User: The target is a phage tail assembly protein from an unclassified Bradyrhizobium.

Target sequence: MTASSGRALKARRVTKSAKAERMTEAAKDGAQQQDAPKPNNIIPLSEPVKFGEETIKQLEYRKPTGRDIVECGHPLKFDFASDPPQITLDERKMAAMMSVLYRQPPSVISQLSPNDWTTAAWALAGFFTPDLMKL

Starting nanobody, numbered sequentially: QVQLVETGGGSVQAGDSLTLSCAASERLSNFFLMGWYRQVPGKEREPVAALFIHNGRANYADSVEGRFTISRDNAKNTMYLRMSSLKPEDTAVYYCAAQSDPRYILLYDYWGQGTQVTVSS

A model of the two together, with the target as the first chain:
């Protein structure tokens, strides 16, 4: 899960940790001290966000469906005319998609630090890219 | 500077399984995309599999779909390629690659030095 530094060339991608999404049988007695495997759908925030009395320290997303695209719009723009081909974010549609998939109010999404917003947005982007082997 | 090191290559018989590892010198979460490529001498490198690091979505070349599985262990900073039902046509040098800039499709920033896989009839 963790990696050393060396990402400073893209200032917006500094990161800094997830639960396994296969934890559906985790409803056993909680008396033990063992840690569950972290799911792949958790994005830790480097700068927690306050919402009421709650401090949000991580985001957890669900997988999208076509309905989410219909409701939020497609969150990516593709430029296949460029060389190399490019993907960019449609930020307004991505913010709406983030609110839906992370199950957080728009105010929480809008208060994410720029680096956390960018990390969380690109974590979802892989759901919306075409099959890389068919391009 | 990011370093990727492949291990797990070797010689096997057709039908065997083999798992390659790609150890990264930093957290996998620093990357957007990681992948496996392979190269037969005298031919261009070809993509084998790709993994979106943050959500686990995987893509596979048609020639390996159903036989190969890409995965990772974030705690170990390691990506894997489990290769089953190996064929002589899978004989190649296998490279792992990583991309931190998500704006460019399949433009990998970092490459390993490769590991040989040889599949005999």
């Amino acid at each position: 899960m963790t990696a050393s530094s060396g990402r400073a060339l893209k200032a917006r991608r500094v990161t800094k940790s997830a639960k396994a999404e296969r934890m559906t049988e985790a409803a056993k007695d909680g008396a033990q001290q063992q840690d569950a495997p972290k799911p792949n759908n958790i994005i830790p925030l480097s700068e927690p966000v306050k919402f009421g009395e709650e401090t949000i320290k991580q985001l957890e997303y669900r997988k999208p469906t076509g309905r989410d695209i219909v409701e939020c719009g497609h969150p990516l723009k593709f430029d296949f005319a460029s060389d190399p081909p490019q993907i960019t974010l449609d930020e307004r549609k991505m913010a709406a998609m983030m609110s839906v998939l992370y199950r957080q109010p728009p105010s929480v999404i809008s208060q994410l630090s720029p680096n956390d917003w960018t990390t969380a947005a690109w974590a979802l982007a892989g759901f919306f890219t075409p099959d890389l082997m068919k391009l | 500077q990011v370093q990727l090191v492949e291990t797990g290559g070797g010689s096997v018989q057709a039908g065997d399984s083999l798992t390659l590892s790609c150890a990264a010198s930093e957290r996998l979460s620093n990357f957007f995309l990681m992948g496996w490529y392979r190269q037969v001498p005298g031919k261009e490198r070809e993509p084998v599999a790709a993994l979106f690091i943050h959500n686990g979505r995987a893509n596979y070349a048609d020639s390996v779909e159903g036989r190969f599985t890409i995965s990772r262990d974030n705690a170990k900073n390691t990506m894997y390629l489990r290769m089953s039902s190996l064929k002589p046509e899978d004989t190649a040098v296998y490279y792992c690659a990583a991309q931190s800039d998500p704006r460019y499709i399949l433009l990998y920033d970092y490459w390993g030095q490769g590991t040989q896989v040889t599949v005999s009839s």

Model: Every structure and outcome here is a computed prediction, and none has been confirmed by experiment.

User: What does Asn30Arg in the binder's CDR1 do?

Model: It is predicted to be neutral, so the starting design remains the baseline. The pose changes, but neither side chain keeps steady contact with the target.

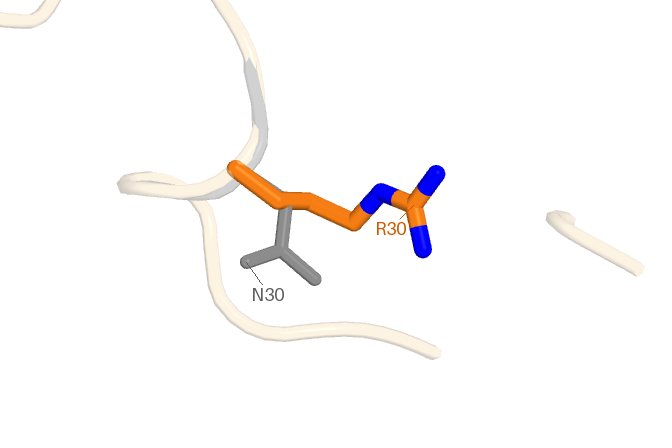
Asn30Arg with the poses overlaid, old side chain gray and new orange; target residues, blue in the close-ups, are too distant to appear. These views use one predicted model apiece and draw its polar contacts as dashes; the text counts only contacts that most of the models share.

User: What about Phe52Tyr in CDR2 with Arg103Met in CDR3?

Model: The pair is predicted to impair binding. Phe52 rests against the target's Gly126, Thr129 and Leu132, while Arg103 forms a backbone-to-backbone hydrogen bond with target Ile87. The candidate cannot be placed reliably, so its contacts cannot explain the loss.

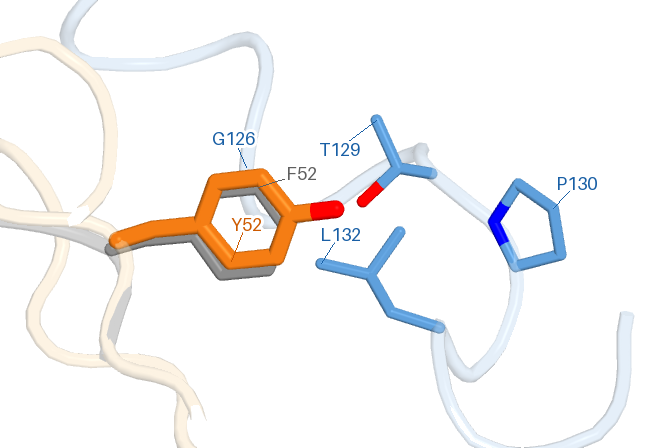
Phe52Tyr, overlaid on the baseline pose, near target Gly126, Thr129 and Leu132.

User: And Asn59Val in CDR2 with Asp101Trp in CDR3?

Model: Computed binding is about level, and the baseline stands. Val59 keeps asparagine's contact with target Asp131 and adds Met133, but cannot make its hydrogen bond to the Leu132 backbone. Trp101 reaches target Thr118, Thr119 and Trp122, where aspartate had no lasting contact. The binder's His54 loses a hydrogen bond to target Tyr61, so gains and losses may cancel.

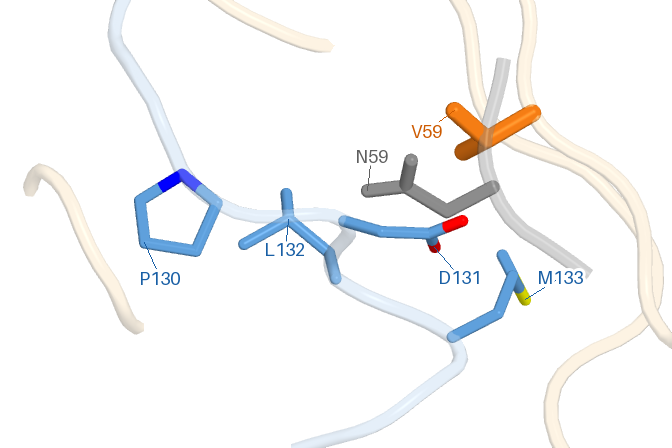
Asn59Val beside target Asp131, Leu132 and Met133.

User: How does Asn59Arg fare?

Model: It is a poorer predicted binder, with no dependable pose. Arginine might seem a natural partner for the target's Asp131, but it may be too long for the place where asparagine bonds to the Leu132 backbone.

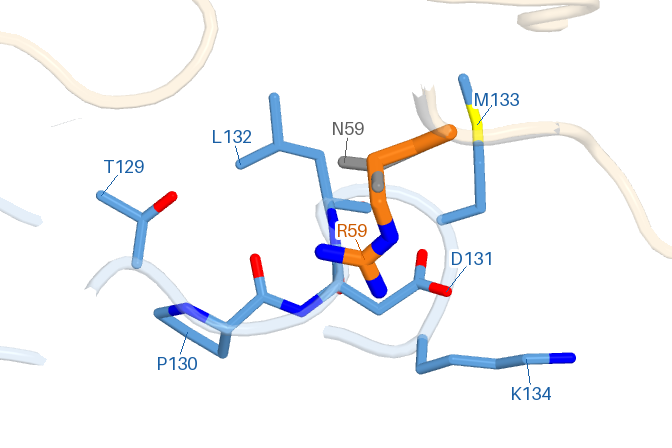
Asn59Arg, overlaid on the baseline pose, along target Thr129 to Lys134.

User: What happens with Ser29Glu in CDR1 and Asn55Thr in CDR2?

Model: Computed binding goes up sharply, and this candidate becomes the baseline. Position 29 has no steady target contact before or after. In a new pose, Thr55 still lies against target Gly126 and Phe127, but lacks asparagine's contact with Tyr61 and its hydrogen bond to the Ala123 backbone. A compact, branched side chain may suit this largely nonpolar patch, though neither replacement can be credited alone.

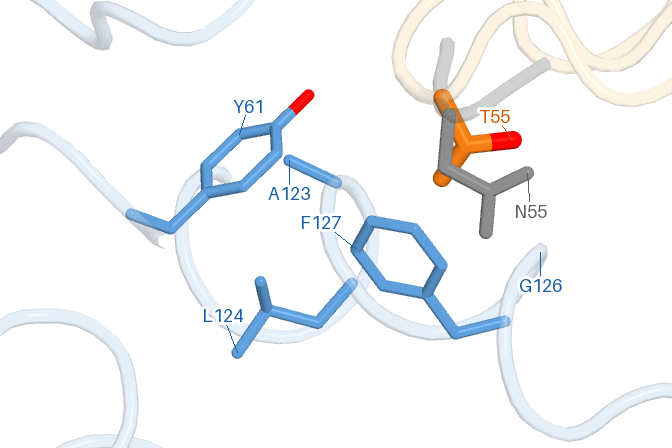
Asn55Thr among target Tyr61, Ala123, Gly126 and Phe127.

User: What does Phe52Tyr do by itself?

Model: The calculation disfavors it. Tyrosine keeps the packing on target Gly126 and Thr129, touches Leu132 and hydrogen-bonds to Thr129, as the binder's Arg57 now does too. These added contacts do not explain the decline; perhaps the hydroxyl is costly to bury or nudges the binder out of position.

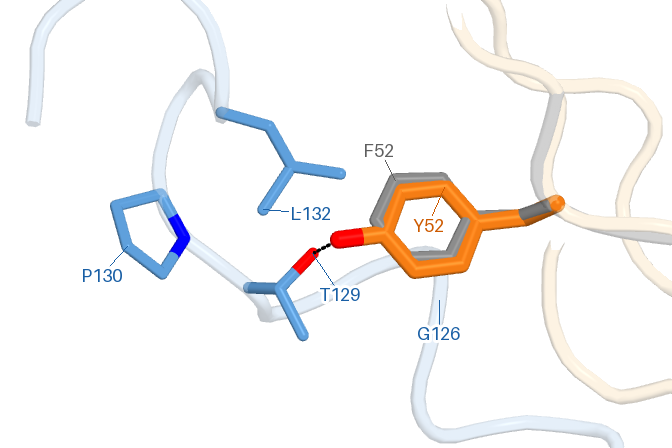
Phe52Tyr with the poses overlaid, near target Gly126, Thr129 and Leu132.

User: How about His54Trp with Asn59Lys, both in CDR2?

Model: Together they are predicted to be deleterious. His54 sits against target Ala123 and has a backbone hydrogen bond with Tyr61, whereas Trp54 only grazes Asn40, Thr119, Trp122 and Ala123. Lys59 merely brushes target Met133, where asparagine nestled against it and Asp131. The pose changes, possibly because either larger side chain is hard to accommodate.

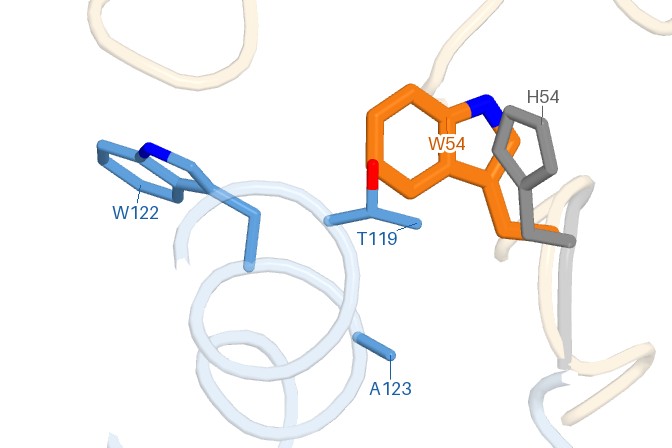
His54Trp with the poses overlaid, near target Thr119, Trp122 and Ala123.

User: And Asn59His?

Model: Computed binding goes down steeply. Histidine retains the contacts with target Asp131 and Met133, adds Leu132, and hydrogen-bonds to Asp131 and the Leu132 backbone, so the contacts alone would suggest the opposite. The pose shifts, and the arginine and lysine candidates also hint that this position has little tolerance for side chains larger than asparagine.

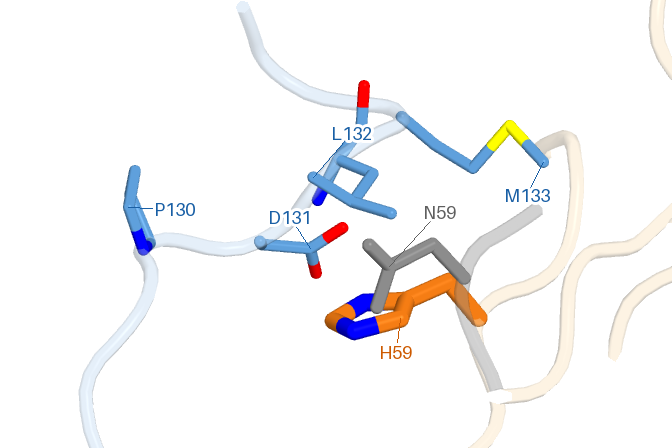
Asn59His beside target Asp131, Leu132 and Met133.

User: What comes of Phe32Val in CDR1 with Thr55Ala?

Model: This candidate is a poorer predicted binder. Position 32 moves from target Ala125 to Trp122, and Ala55 touches Gly126 and Phe127 as threonine did. The binder's framework residue Asn74 loses its hydrogen bond to target Asn40, although His54 and Arg57 gain contacts. Both replacements remove bulk, so either could leave the packing thinner.

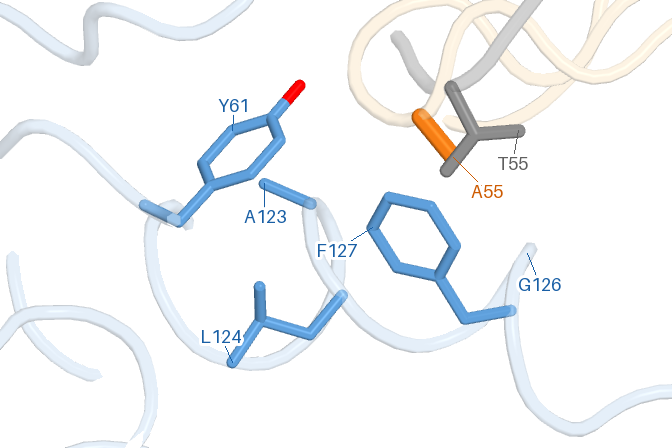
Thr55Ala among target Tyr61, Ala123, Gly126 and Phe127.

User: What about Arg57Lys in CDR2 with Pro102Phe in CDR3?

Model: They are strongly disfavored by the calculation. Like arginine, Lys57 hydrogen-bonds to the backbone of target Gly126 and Thr129. Phe102 keeps proline's contact with target Trp122 and adds Thr118. The pose changes, but no lost contact at either position accounts for the result. Proline's rigidity or arginine's broad bonding group may matter.

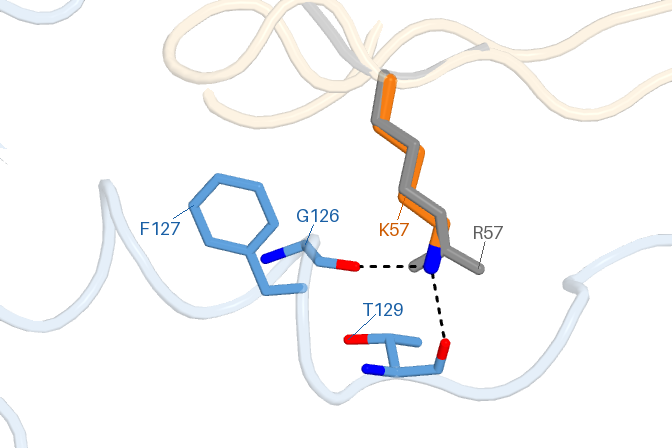
Arg57Lys with the poses overlaid, near target Gly126, Phe127 and Thr129.

User: How do Arg103His and Tyr104Gly in CDR3 fare?

Model: They are predicted to impair binding severely. Position 103 loses its backbone hydrogen bond to target Ile87 and only skims Gln86. Tyr104 lay against target Pro84 and Gln86, while glycine hardly reaches Pro85 and Gln86. Exchanging an aromatic ring for flexible glycine could loosen the loop from this target strand, though histidine may contribute.

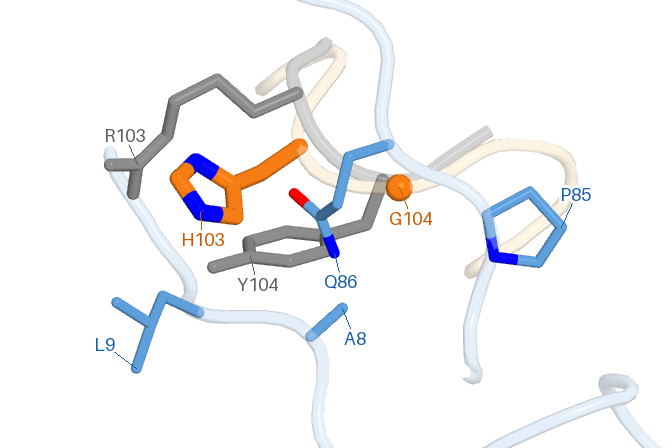
Arg103His and Tyr104Gly with the poses overlaid, near target Ala8, Leu9, Pro85 and Gln86.

User: What does Phe32Ile do?

Model: It is predicted to be neutral and is not carried forward. Isoleucine leans on target Trp122 instead of Ala125, so an aromatic ring seems dispensable here. The binder's Arg57 gains a hydrogen bond to target Thr129, and Asn74 loses its bond to target Asn40, apparently at little net cost.

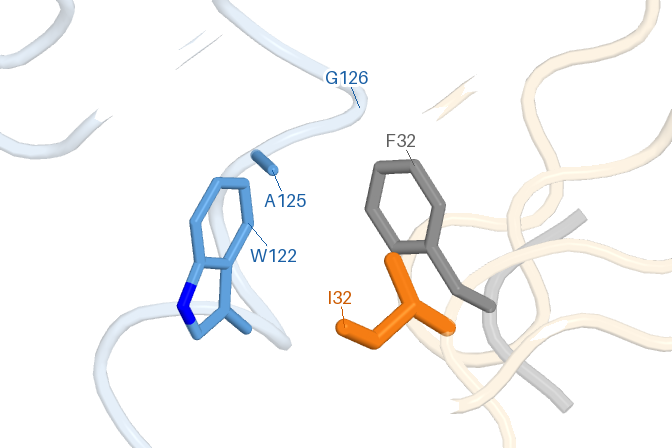
Phe32Ile beside target Trp122, Ala125 and Gly126.

User: And Phe52Asn with Arg103Pro?

Model: The result is a much poorer predicted binder, without a reliable pose. Asparagine removes the ring covering target Gly126 and Thr129. Proline has no backbone amide hydrogen and restricts the loop, which could disrupt the pairing with target Ile87. Either might be responsible.

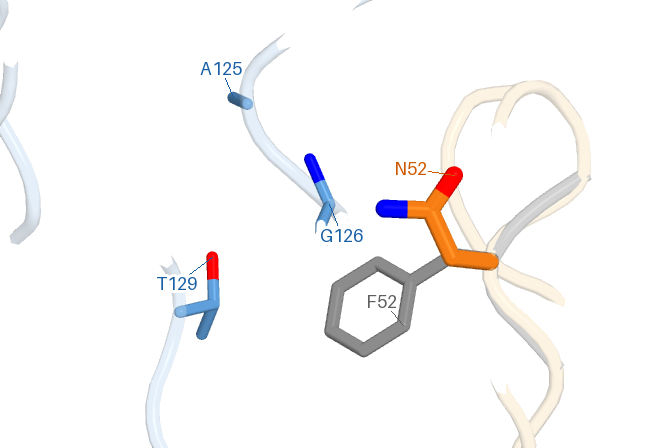
Phe52Asn, overlaid on the baseline pose, near target Ala125, Gly126 and Thr129.

User: What about Phe52Ser with Pro102Asn?

Model: Computed binding again goes down heavily, and no trustworthy pose emerges. The baseline's Phe52 covers target Gly126 and Thr129, and Pro102 rests on Trp122. Small polar side chains are probably poor substitutes for these nonpolar rings, but their effects cannot be separated here.

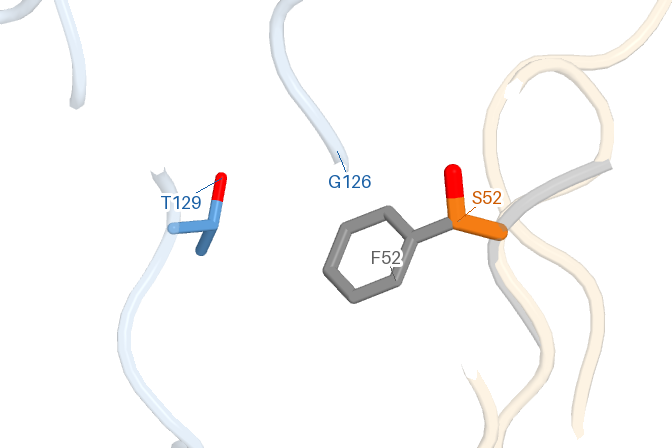
Phe52Ser, overlaid on the baseline pose, near target Gly126 and Thr129.

User: How does His54Ser fare?

Model: It is predicted to improve binding and becomes the baseline. Serine preserves histidine's backbone hydrogen bond with target Tyr61 and its contact with Ala123, and its side chain now bonds to Tyr61 and the Ala123 backbone. A small hydroxyl seems to fit where a ring cannot, consistent with the loose contacts of tryptophan.

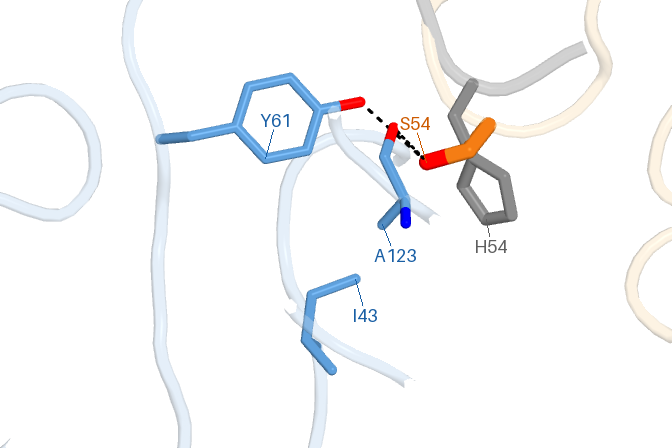
His54Ser among target Ile43, Tyr61 and Ala123.

User: What happens with Leu28Ile in CDR1 and Tyr108Phe in CDR3?

Model: The calculation favors the pair, and both join the baseline. Neither position touches the target steadily, before or after, and the binder's Ile105 loses contact with target Phe80 as the pose shifts. The contacts leave the gain unexplained; an indirect effect on loop shape is possible.

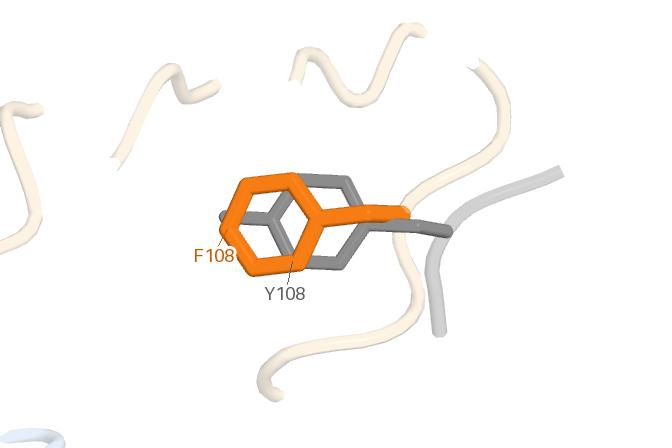
Tyr108Phe, with no target residue near enough to draw.

User: What does Phe52Ser do on its own?

Model: It is predicted to be strongly deleterious. Phenylalanine spans target Gly126, Thr129 and Leu132, but serine scarcely reaches Gly126. The binder's Phe32 also leaves target Ala125, and Ser54 and Asn59 lose hydrogen bonds to target Tyr61 and Leu132. New contacts from binder Arg57, Asn59 and Ile105 do not compensate. Glycine leaves the target backbone exposed, and a flat nonpolar ring over it probably anchors the surrounding interface.

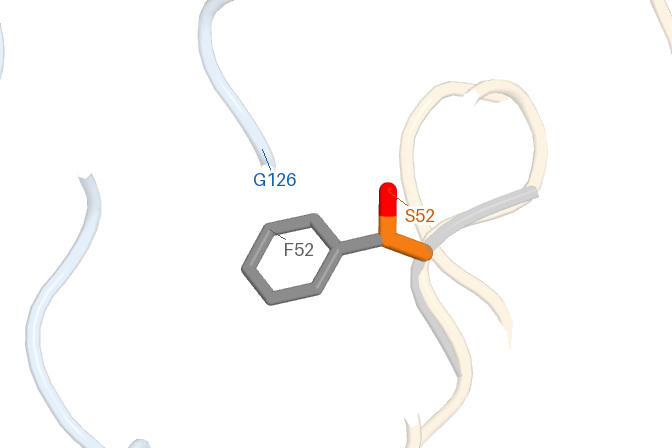
Phe52Ser with the poses overlaid, beside target Gly126.

User: And Phe32Trp with Arg103Phe?

Model: Computed binding goes down substantially. Trp32 keeps the contact with target Ala125, Phe103 keeps the backbone bond with Ile87, and both now press on Trp122. The pose shifts, and the binder's Ser54 loses its side-chain bond to target Tyr61. The added rings may crowd the site, though the contacts do not settle which replacement matters.

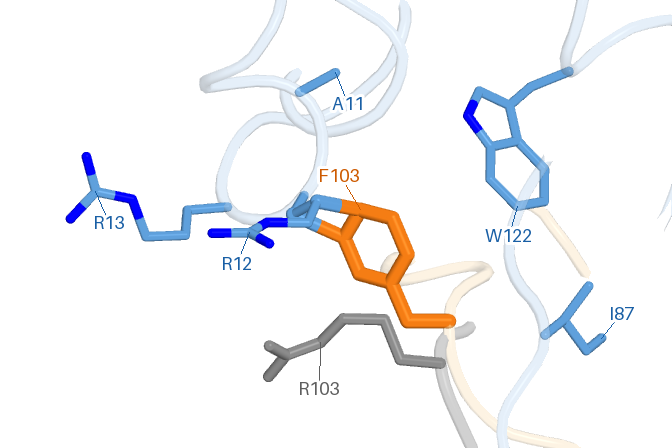
Arg103Phe near target Ala11, Arg12, Arg13, Ile87 and Trp122.

User: Which design is best overall?

Model: The one carrying Leu28Ile, Ser29Glu, His54Ser, Asn55Thr and Tyr108Phe. It is a far better predicted binder than the start, and its interface is modelled with confidence.

Its sequence: QVQLVETGGGSVQAGDSLTLSCAASERIENFFLMGWYRQVPGKEREPVAALFISTGRANYADSVEGRFTISRDNAKNTMYLRMSSLKPEDTAVYYCAAQSDPRYILLFDYWGQGTQVTVSS

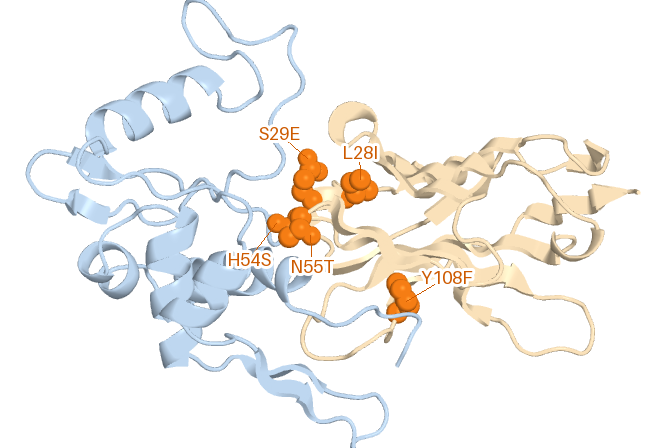
The final complex, with the target pale blue, the binder pale orange and the replaced side chains as orange spheres.

User: What does this target want from a binder?

Model: In CDR2, the predictions favor phenylalanine at 52, covering target Gly126, Thr129 and Leu132, and a small hydrogen-bonding serine at 54, by target Tyr61 and Ala123. Thr55 sits against target Gly126 and Phe127, though its predicted benefit is seen only together with Glu29. Arg57 and Asn59 bond to the target backbone at Gly126, Thr129 and Leu132.

In CDR3, they favor keeping Pro102 on target Trp122, and Arg103 and Tyr104 along target Pro84 to Ile87, although these binder residues are only ever replaced in pairs. Position 32 accepts phenylalanine or isoleucine. Other modelled contacts remain untested: binder Ile105 pairs with the target's Pro85 backbone, Leu33 and Leu106 meet target Leu132, and Asp62 forms a salt bridge with target Lys134.

The predictions argue against tyrosine or small polar residues at 52, larger side chains at 59 and, less certainly, added bulk at 54 or around target Trp122. Extra contacts alone are a poor guide, since several candidates gain them while computed binding goes down.